Substitutions in a minibinder designed against ribonuclease VapC

The starting design is an 86-residue minibinder that lays its third and fourth helices across a helical surface of its target, ribonuclease VapC from the Terrabacteria group. Every structure and outcome described here is computed, and none rests on a measurement.

Target sequence: MTSEPDTGRALLDTSVVIDFVEVEAELPDQLTISTVSLAELCAGLYTNPDPMIRVQRQLRLQWVESTFPAHPFDVESARTFGSLWALVEAMGRRPRKRMADLQIAATAVAHGLPLYTRNPEDFKGLGGFLHVVAV

Starting binder sequence: NRFAELYAIMARLARKYGLPEQAEAFRKGKFASWIEFYRVISKLFDAVVKNGTLEEALLLLEIHAEFIREHLRRERRKKAGLPDDQ

Binder Y38, F45, L61 and H64 surround target L59 at the center of the site. At one end, binder V49, L54 and A57 gather around target M52. At the other, binder W34 and I35 meet target W63 and F20, respectively, and binder R39 forms a salt bridge with target E24. Each design applies substitutions to the current lead, the highest-ranking binder up to that point.

Design 1 combines V49N and L58F, where the valine touches target M52 and Q56 and the leucine touches target V55. It ranks lower than the start and is dropped. The phenylalanine still meets target V55, but the asparagine keeps only target M52. Poorer nonpolar packing may be responsible, although neither substitution is tested alone.

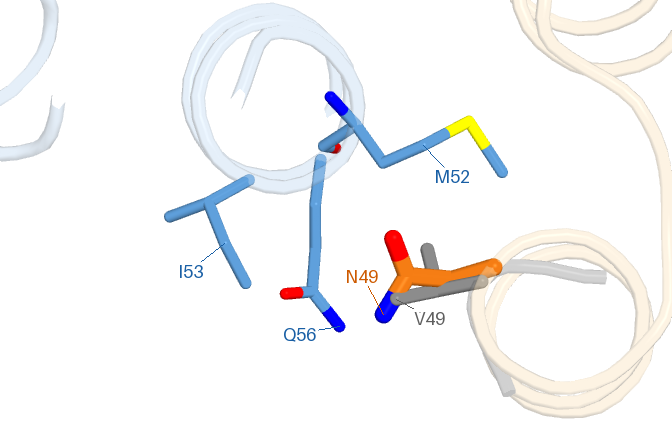
V49N, with the old side chain in gray, the new one in orange and target M52, I53 and Q56 in blue. These views use one predicted model apiece and draw its polar contacts as dashes; the text counts only contacts that most of the models share.

Design 2 pairs R15E, at a helix 1 position with no stable target contact, with H64F, whose histidine lies against target L59 and W63 and hydrogen bonds to target Q62. The pair is favored by the calculation and gives the new lead. The phenylalanine retains the packing without the hydrogen bond, and binder L61 loses target Q62. A nonpolar ring plausibly suits these neighbors, but the distant charge reversal could also contribute.

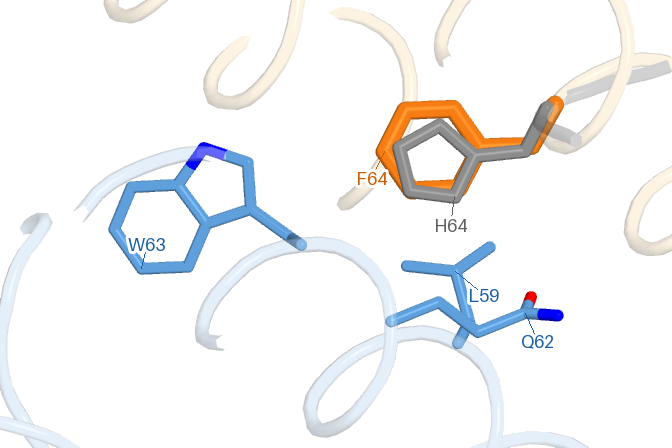
H64F beside target L59, Q62 and W63.

In design 3, L54T and L58S replace helix 4 leucines, the first resting on target P51 and M52, the second on target V55. The result is computed to be strongly unfavorable. The threonine only grazes target M52 and the serine holds no contact, suggesting that short polar side chains cannot cover this hydrophobic patch.

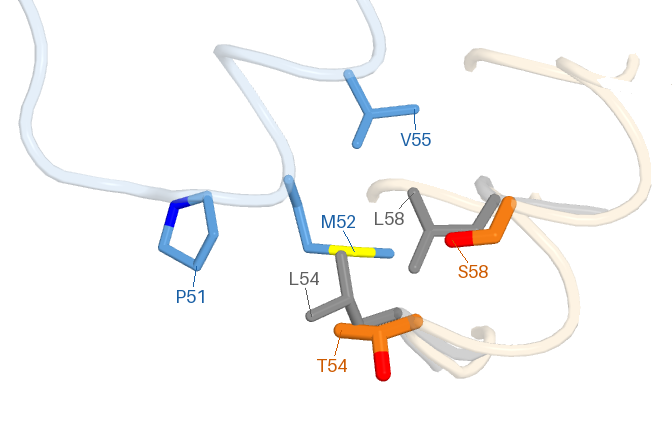
L54T and L58S with target P51, M52 and V55.

Design 4 carries L54I, L61V and H71K. Beforehand, binder L54 covers target P51 and M52, binder L61 spans target V55, Q58 and L59, and binder H71 brushes target S66. This combination ranks lower. The isoleucine keeps both partners and the lysine hydrogen bonds to the backbone of target S66, but the valine reaches only target L59. Binder Y38, A57 and L72 also lose contacts, so the shorter valine may be part of a wider loosening.

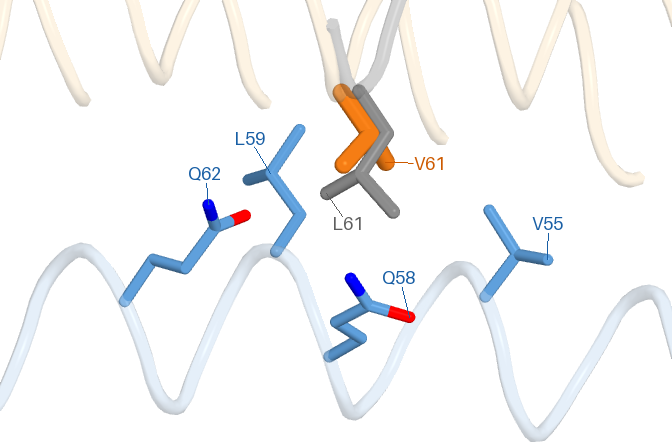
L61V among target V55, Q58, L59 and Q62.

Design 5 introduces A8R and M10L in helix 1, where neither original residue consistently meets the target. They are predicted to be tolerated, with essentially no change in rank, and are not kept. The new side chains also stay off the interface, which probably explains the indifference.

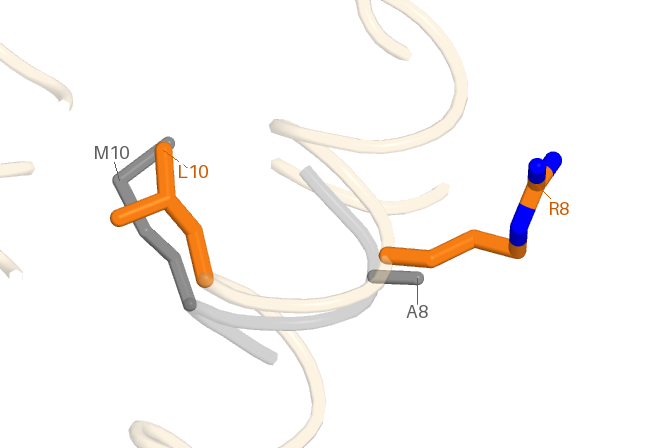
A8R and M10L, with no target residue near enough to draw.

Design 6 makes the single substitution I35D, removing a helix 3 isoleucine that lies against target F20 and E24. It is predicted to be highly damaging. The aspartate still touches target F20 but puts a negative charge near target E24. Repulsion and reduced hydrophobic surface are likely costs, at least in this sequence background.

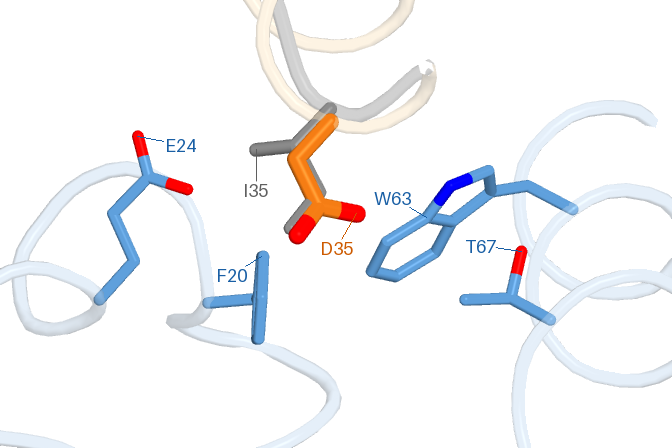
I35D near target F20, E24, W63 and T67.

Design 7 joins F45Y, at a ring contacting target V55, Q56 and L59, with L54Q, at the leucine over target P51 and M52. It ranks far lower. The binder cannot be placed reliably, leaving no new contacts to interpret; added polarity at two largely nonpolar sites is one possible cause.

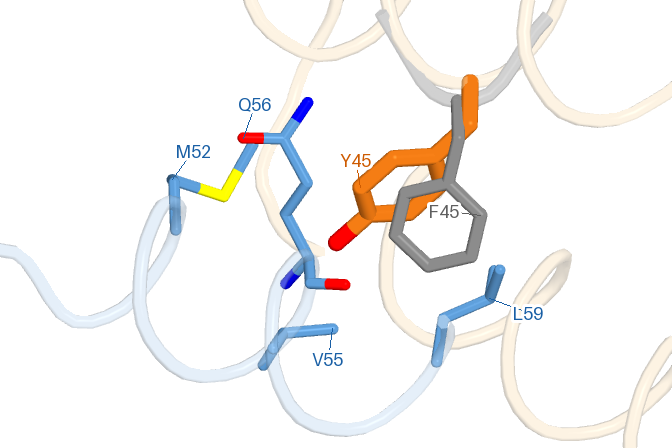
F45Y with target M52, V55, Q56 and L59.

In design 8, I35K and R39W replace the isoleucine on target F20 and E24 and the arginine that touches target V21 and pairs with target E24. The calculation strongly disfavors them. Both new residues preserve the packing partners, but the salt bridge disappears and binder Y38 loses target V21. The lysine forms no replacement bridge, which suggests that a nearby positive charge is not enough.

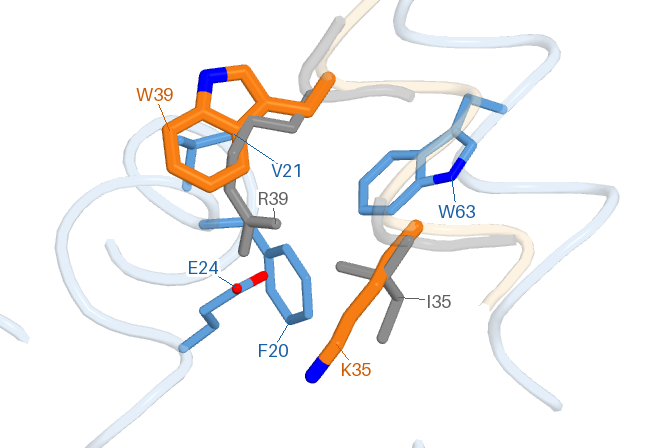
I35K and R39W facing target F20, V21, E24 and W63.

Design 9 contains only F45N, exchanging the helix 3 ring that sits on target V55, Q56 and L59. It ranks higher and becomes the current lead. The asparagine touches just target L59, with which binder Y38 loses contact. These losses do not explain the gain, although the bulky ring may have fitted imperfectly.

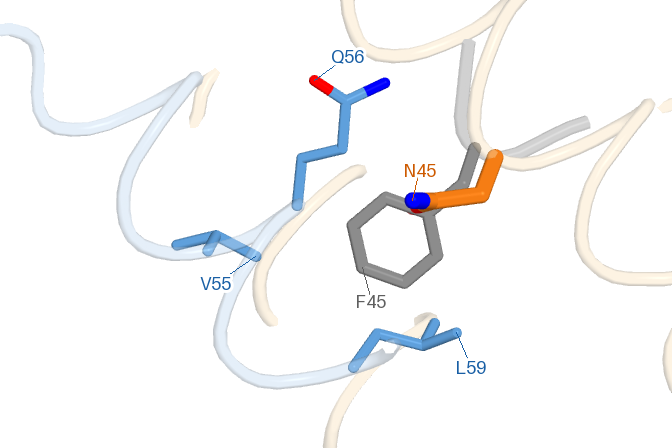
F45N alongside target V55, Q56 and L59.

Design 10 applies L61T and F64A to the leucine spanning target V55, Q58 and L59 and the phenylalanine on target L59 and W63. Together they are computed to be very unfavorable. The threonine makes only glancing contacts, the alanine retains target W63 alone, and binder V49 loses target M52. Shrinking both side chains probably leaves the hydrophobic center poorly covered.

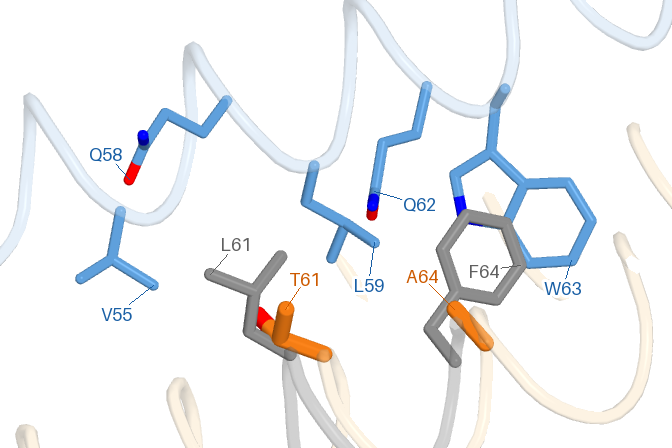
L61T and F64A opposite target V55, Q58, L59, Q62 and W63.

Design 11 combines I35D, N45M and F64H. In the current lead, the isoleucine touches target F20, the asparagine target L59, and the phenylalanine target L59 and W63. The set is predicted to be advantageous, and all three are carried forward. The methionine reaches target Q56 and L59, the histidine restores the hydrogen bond to target Q62, and binder Y38 and L61 regain target L59 and Q62, respectively. The aspartate again sits near target E24. Since it fares badly alone in design 6, its companions may offset or alter its cost.

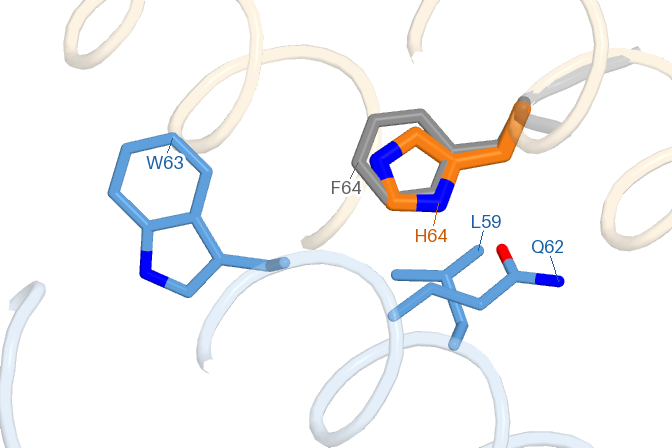
F64H with target L59, Q62 and W63.

Design 12 introduces D35M, T53L and L60W. The aspartate rests on target F20, while the loop threonine and the helix 4 leucine only skim target M52 and L59, respectively. The design ranks far below the current lead. No dependable bound arrangement emerges, so the cause is unresolved, though a tryptophan might crowd the interface.

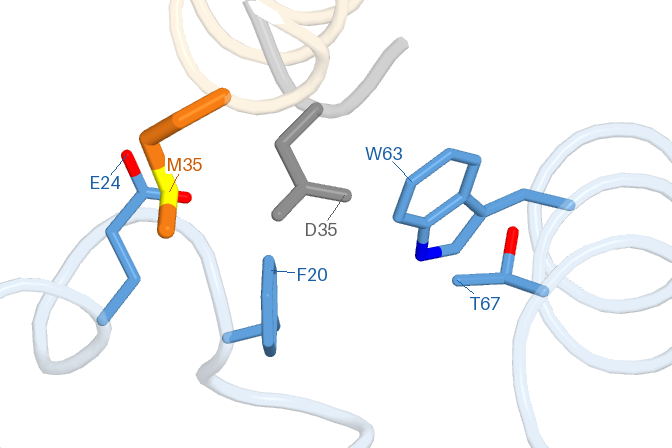
D35M, superimposed on the earlier design's pose, with target F20, E24, W63 and T67.

Design 13 makes V49T, at the valine against target M52 and Q56. This substitution is disfavored by the calculation. Threonine has nearly the same shape and keeps both partners, so the likely penalty is a hydroxyl where a methyl suits better. That reading also fits the asparagine in design 1.

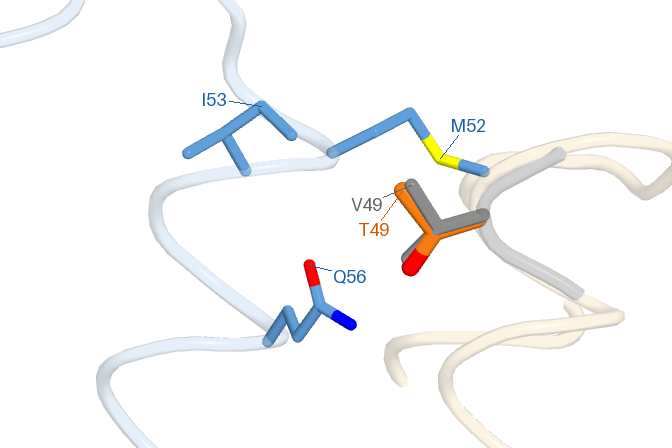
V49T next to target M52, I53 and Q56.

Design 14 brings together Y38W, M45W and L58Q. The tyrosine contacts target V21, L59 and W63, the methionine target Q56 and L59, and the leucine target V55. The combination is predicted to be severely damaging. Its placement on the target is uncertain; two tryptophans may overfill the center, and the glutamine may suit a nonpolar neighbor poorly.

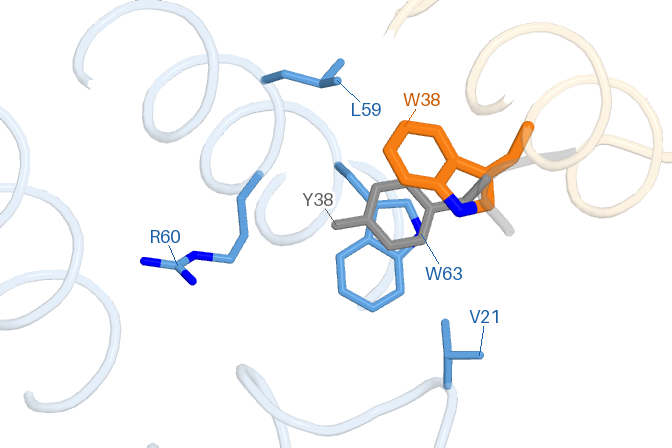
Y38W amid target V21, L59, R60 and W63.

In design 15, A65S alters a helix 4 alanine in marginal contact with target Q62. The rank is about the same, and the current lead stands. The serine hydrogen bonds to target Q62 and binder W34 to target S66, while binder L61 loses target Q62. The added bonds may simply repay the lost packing and the cost of displacing water.

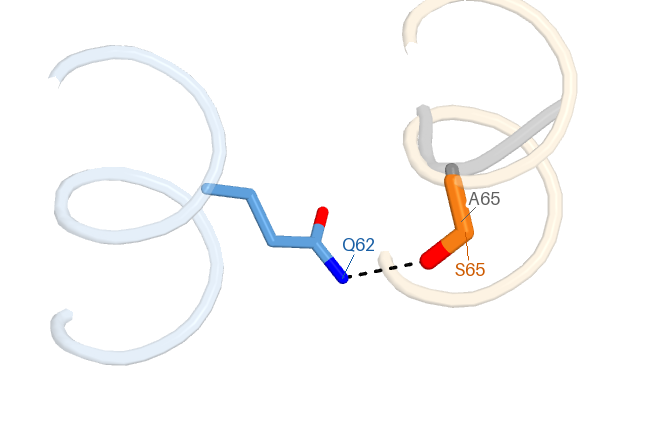
A65S and target Q62.

Design 16 comprises D46S, H64Y and I68L. The aspartate hydrogen bonds to target Q56, the histidine engages target L59, Q62 and W63, and the isoleucine lies on target Q62 and S66. The outcome is computed to be unfavorable. The serine preserves its hydrogen bond, but the tyrosine loses target Q62 and the leucine scarcely reaches its partners. Binder W34 loses target W63 and T67, and binder D35 trades target F20 for a hydrogen bond to target W63, suggesting that this end of the interface shifts.

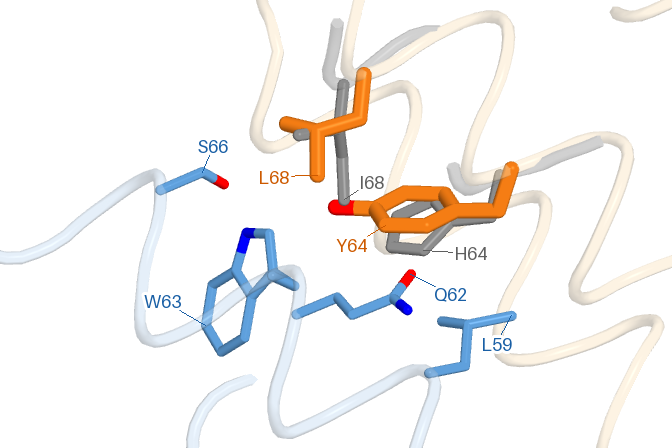
H64Y and I68L with target L59, Q62, W63 and S66.

Design 17 places A57E, I68S and L72N along helix 4, where the alanine meets target M52 and V55, the isoleucine target Q62 and S66, and the leucine target S66. It ranks much lower. The modelled complex is too uncertain to assign contacts, but making three nonpolar packing residues polar or charged plausibly disrupts this face.

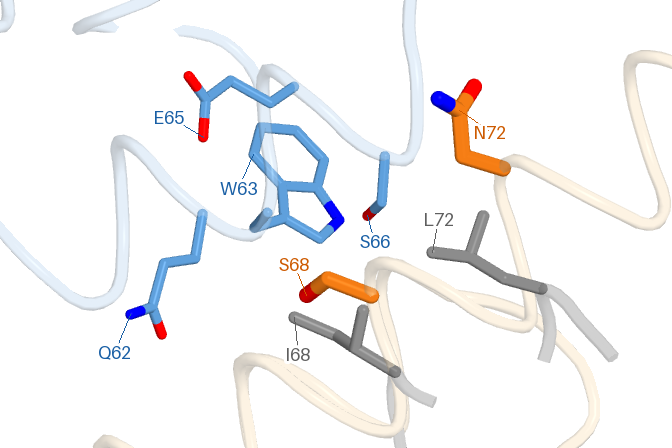
I68S and L72N near target Q62, W63, E65 and S66.

Design 18 uses D46G to remove the side chain that hydrogen bonds to target Q56. The substitution is computed to be roughly neutral and is not adopted. Glycine hardly contacts that glutamine, while binder Y38 gains target R60 and binder M45 gains target V55. Either the bond contributes little or the new packing compensates.

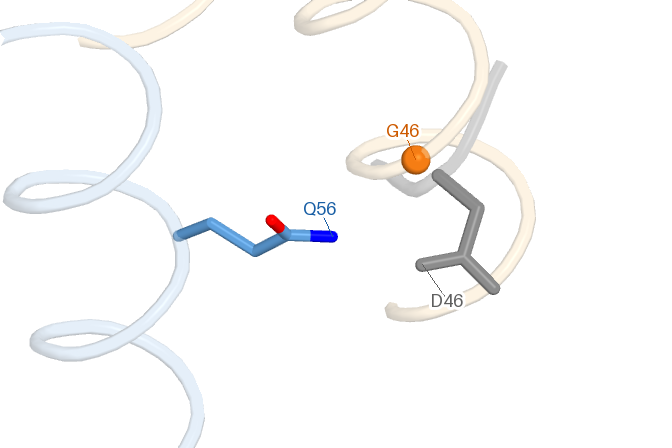
D46G beside target Q56.

Design 19 makes H64F alone, at the histidine that touches target L59 and W63 and hydrogen bonds to target Q62. It ranks about level with the current lead, which is retained. The phenylalanine keeps target L59 and W63 but loses target Q62, as does binder L61, while binder W34 gains a hydrogen bond to target S66. The two rings appear interchangeable here, so the gain in design 2 may reflect R15E or the different background.

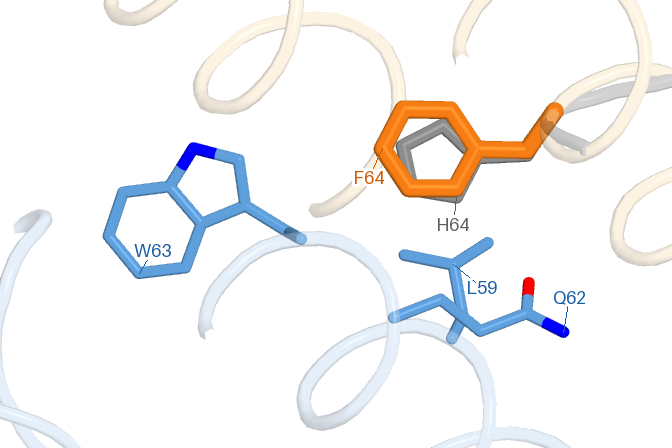
H64F against target L59, Q62 and W63.

Design 11 is the best overall, ranking far higher than the start with a confidently predicted interface. Its net substitutions are R15E, I35D and F45M, as binder position 64 has returned to histidine.

Final binder sequence: NRFAELYAIMARLAEKYGLPEQAEAFRKGKFASWDEFYRVISKLMDAVVKNGTLEEALLLLEIHAEFIREHLRRERRKKAGLPDDQ

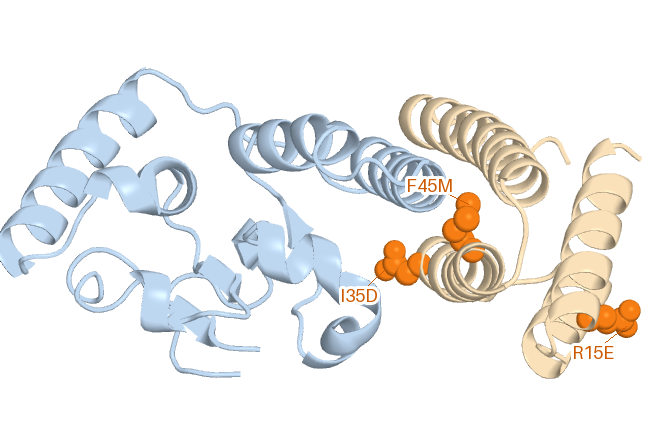
The final complex, with the target in pale blue, the binder in pale orange and side chains that differ from the start as orange spheres.

For this target, the predictions favor continuous nonpolar cover of target P51, M52, V55 and L59, supplied by binder V49, L54, A57, L58 and L61. Around target L59 and W63, the preferred designs keep binder W34 and Y38 and carry histidine or phenylalanine at position 64. Binder position 45 does better with asparagine than phenylalanine and holds methionine in the best combination. At the margins, these designs retain binder R39 opposite target E24 and binder I68 and L72 over target S66, although those positions change only in combinations.

The calculations weigh against shortening the hydrophobic contact residues of helix 4, making them or binder V49 polar, and combinations that add tryptophan to the interface. Aspartate at binder position 35 calls for caution despite its presence in the best design, because alone it is strongly disfavored. Individual hydrogen bonds to target Q56 or Q62 appear to matter less to predicted binding than well-fitted nonpolar packing.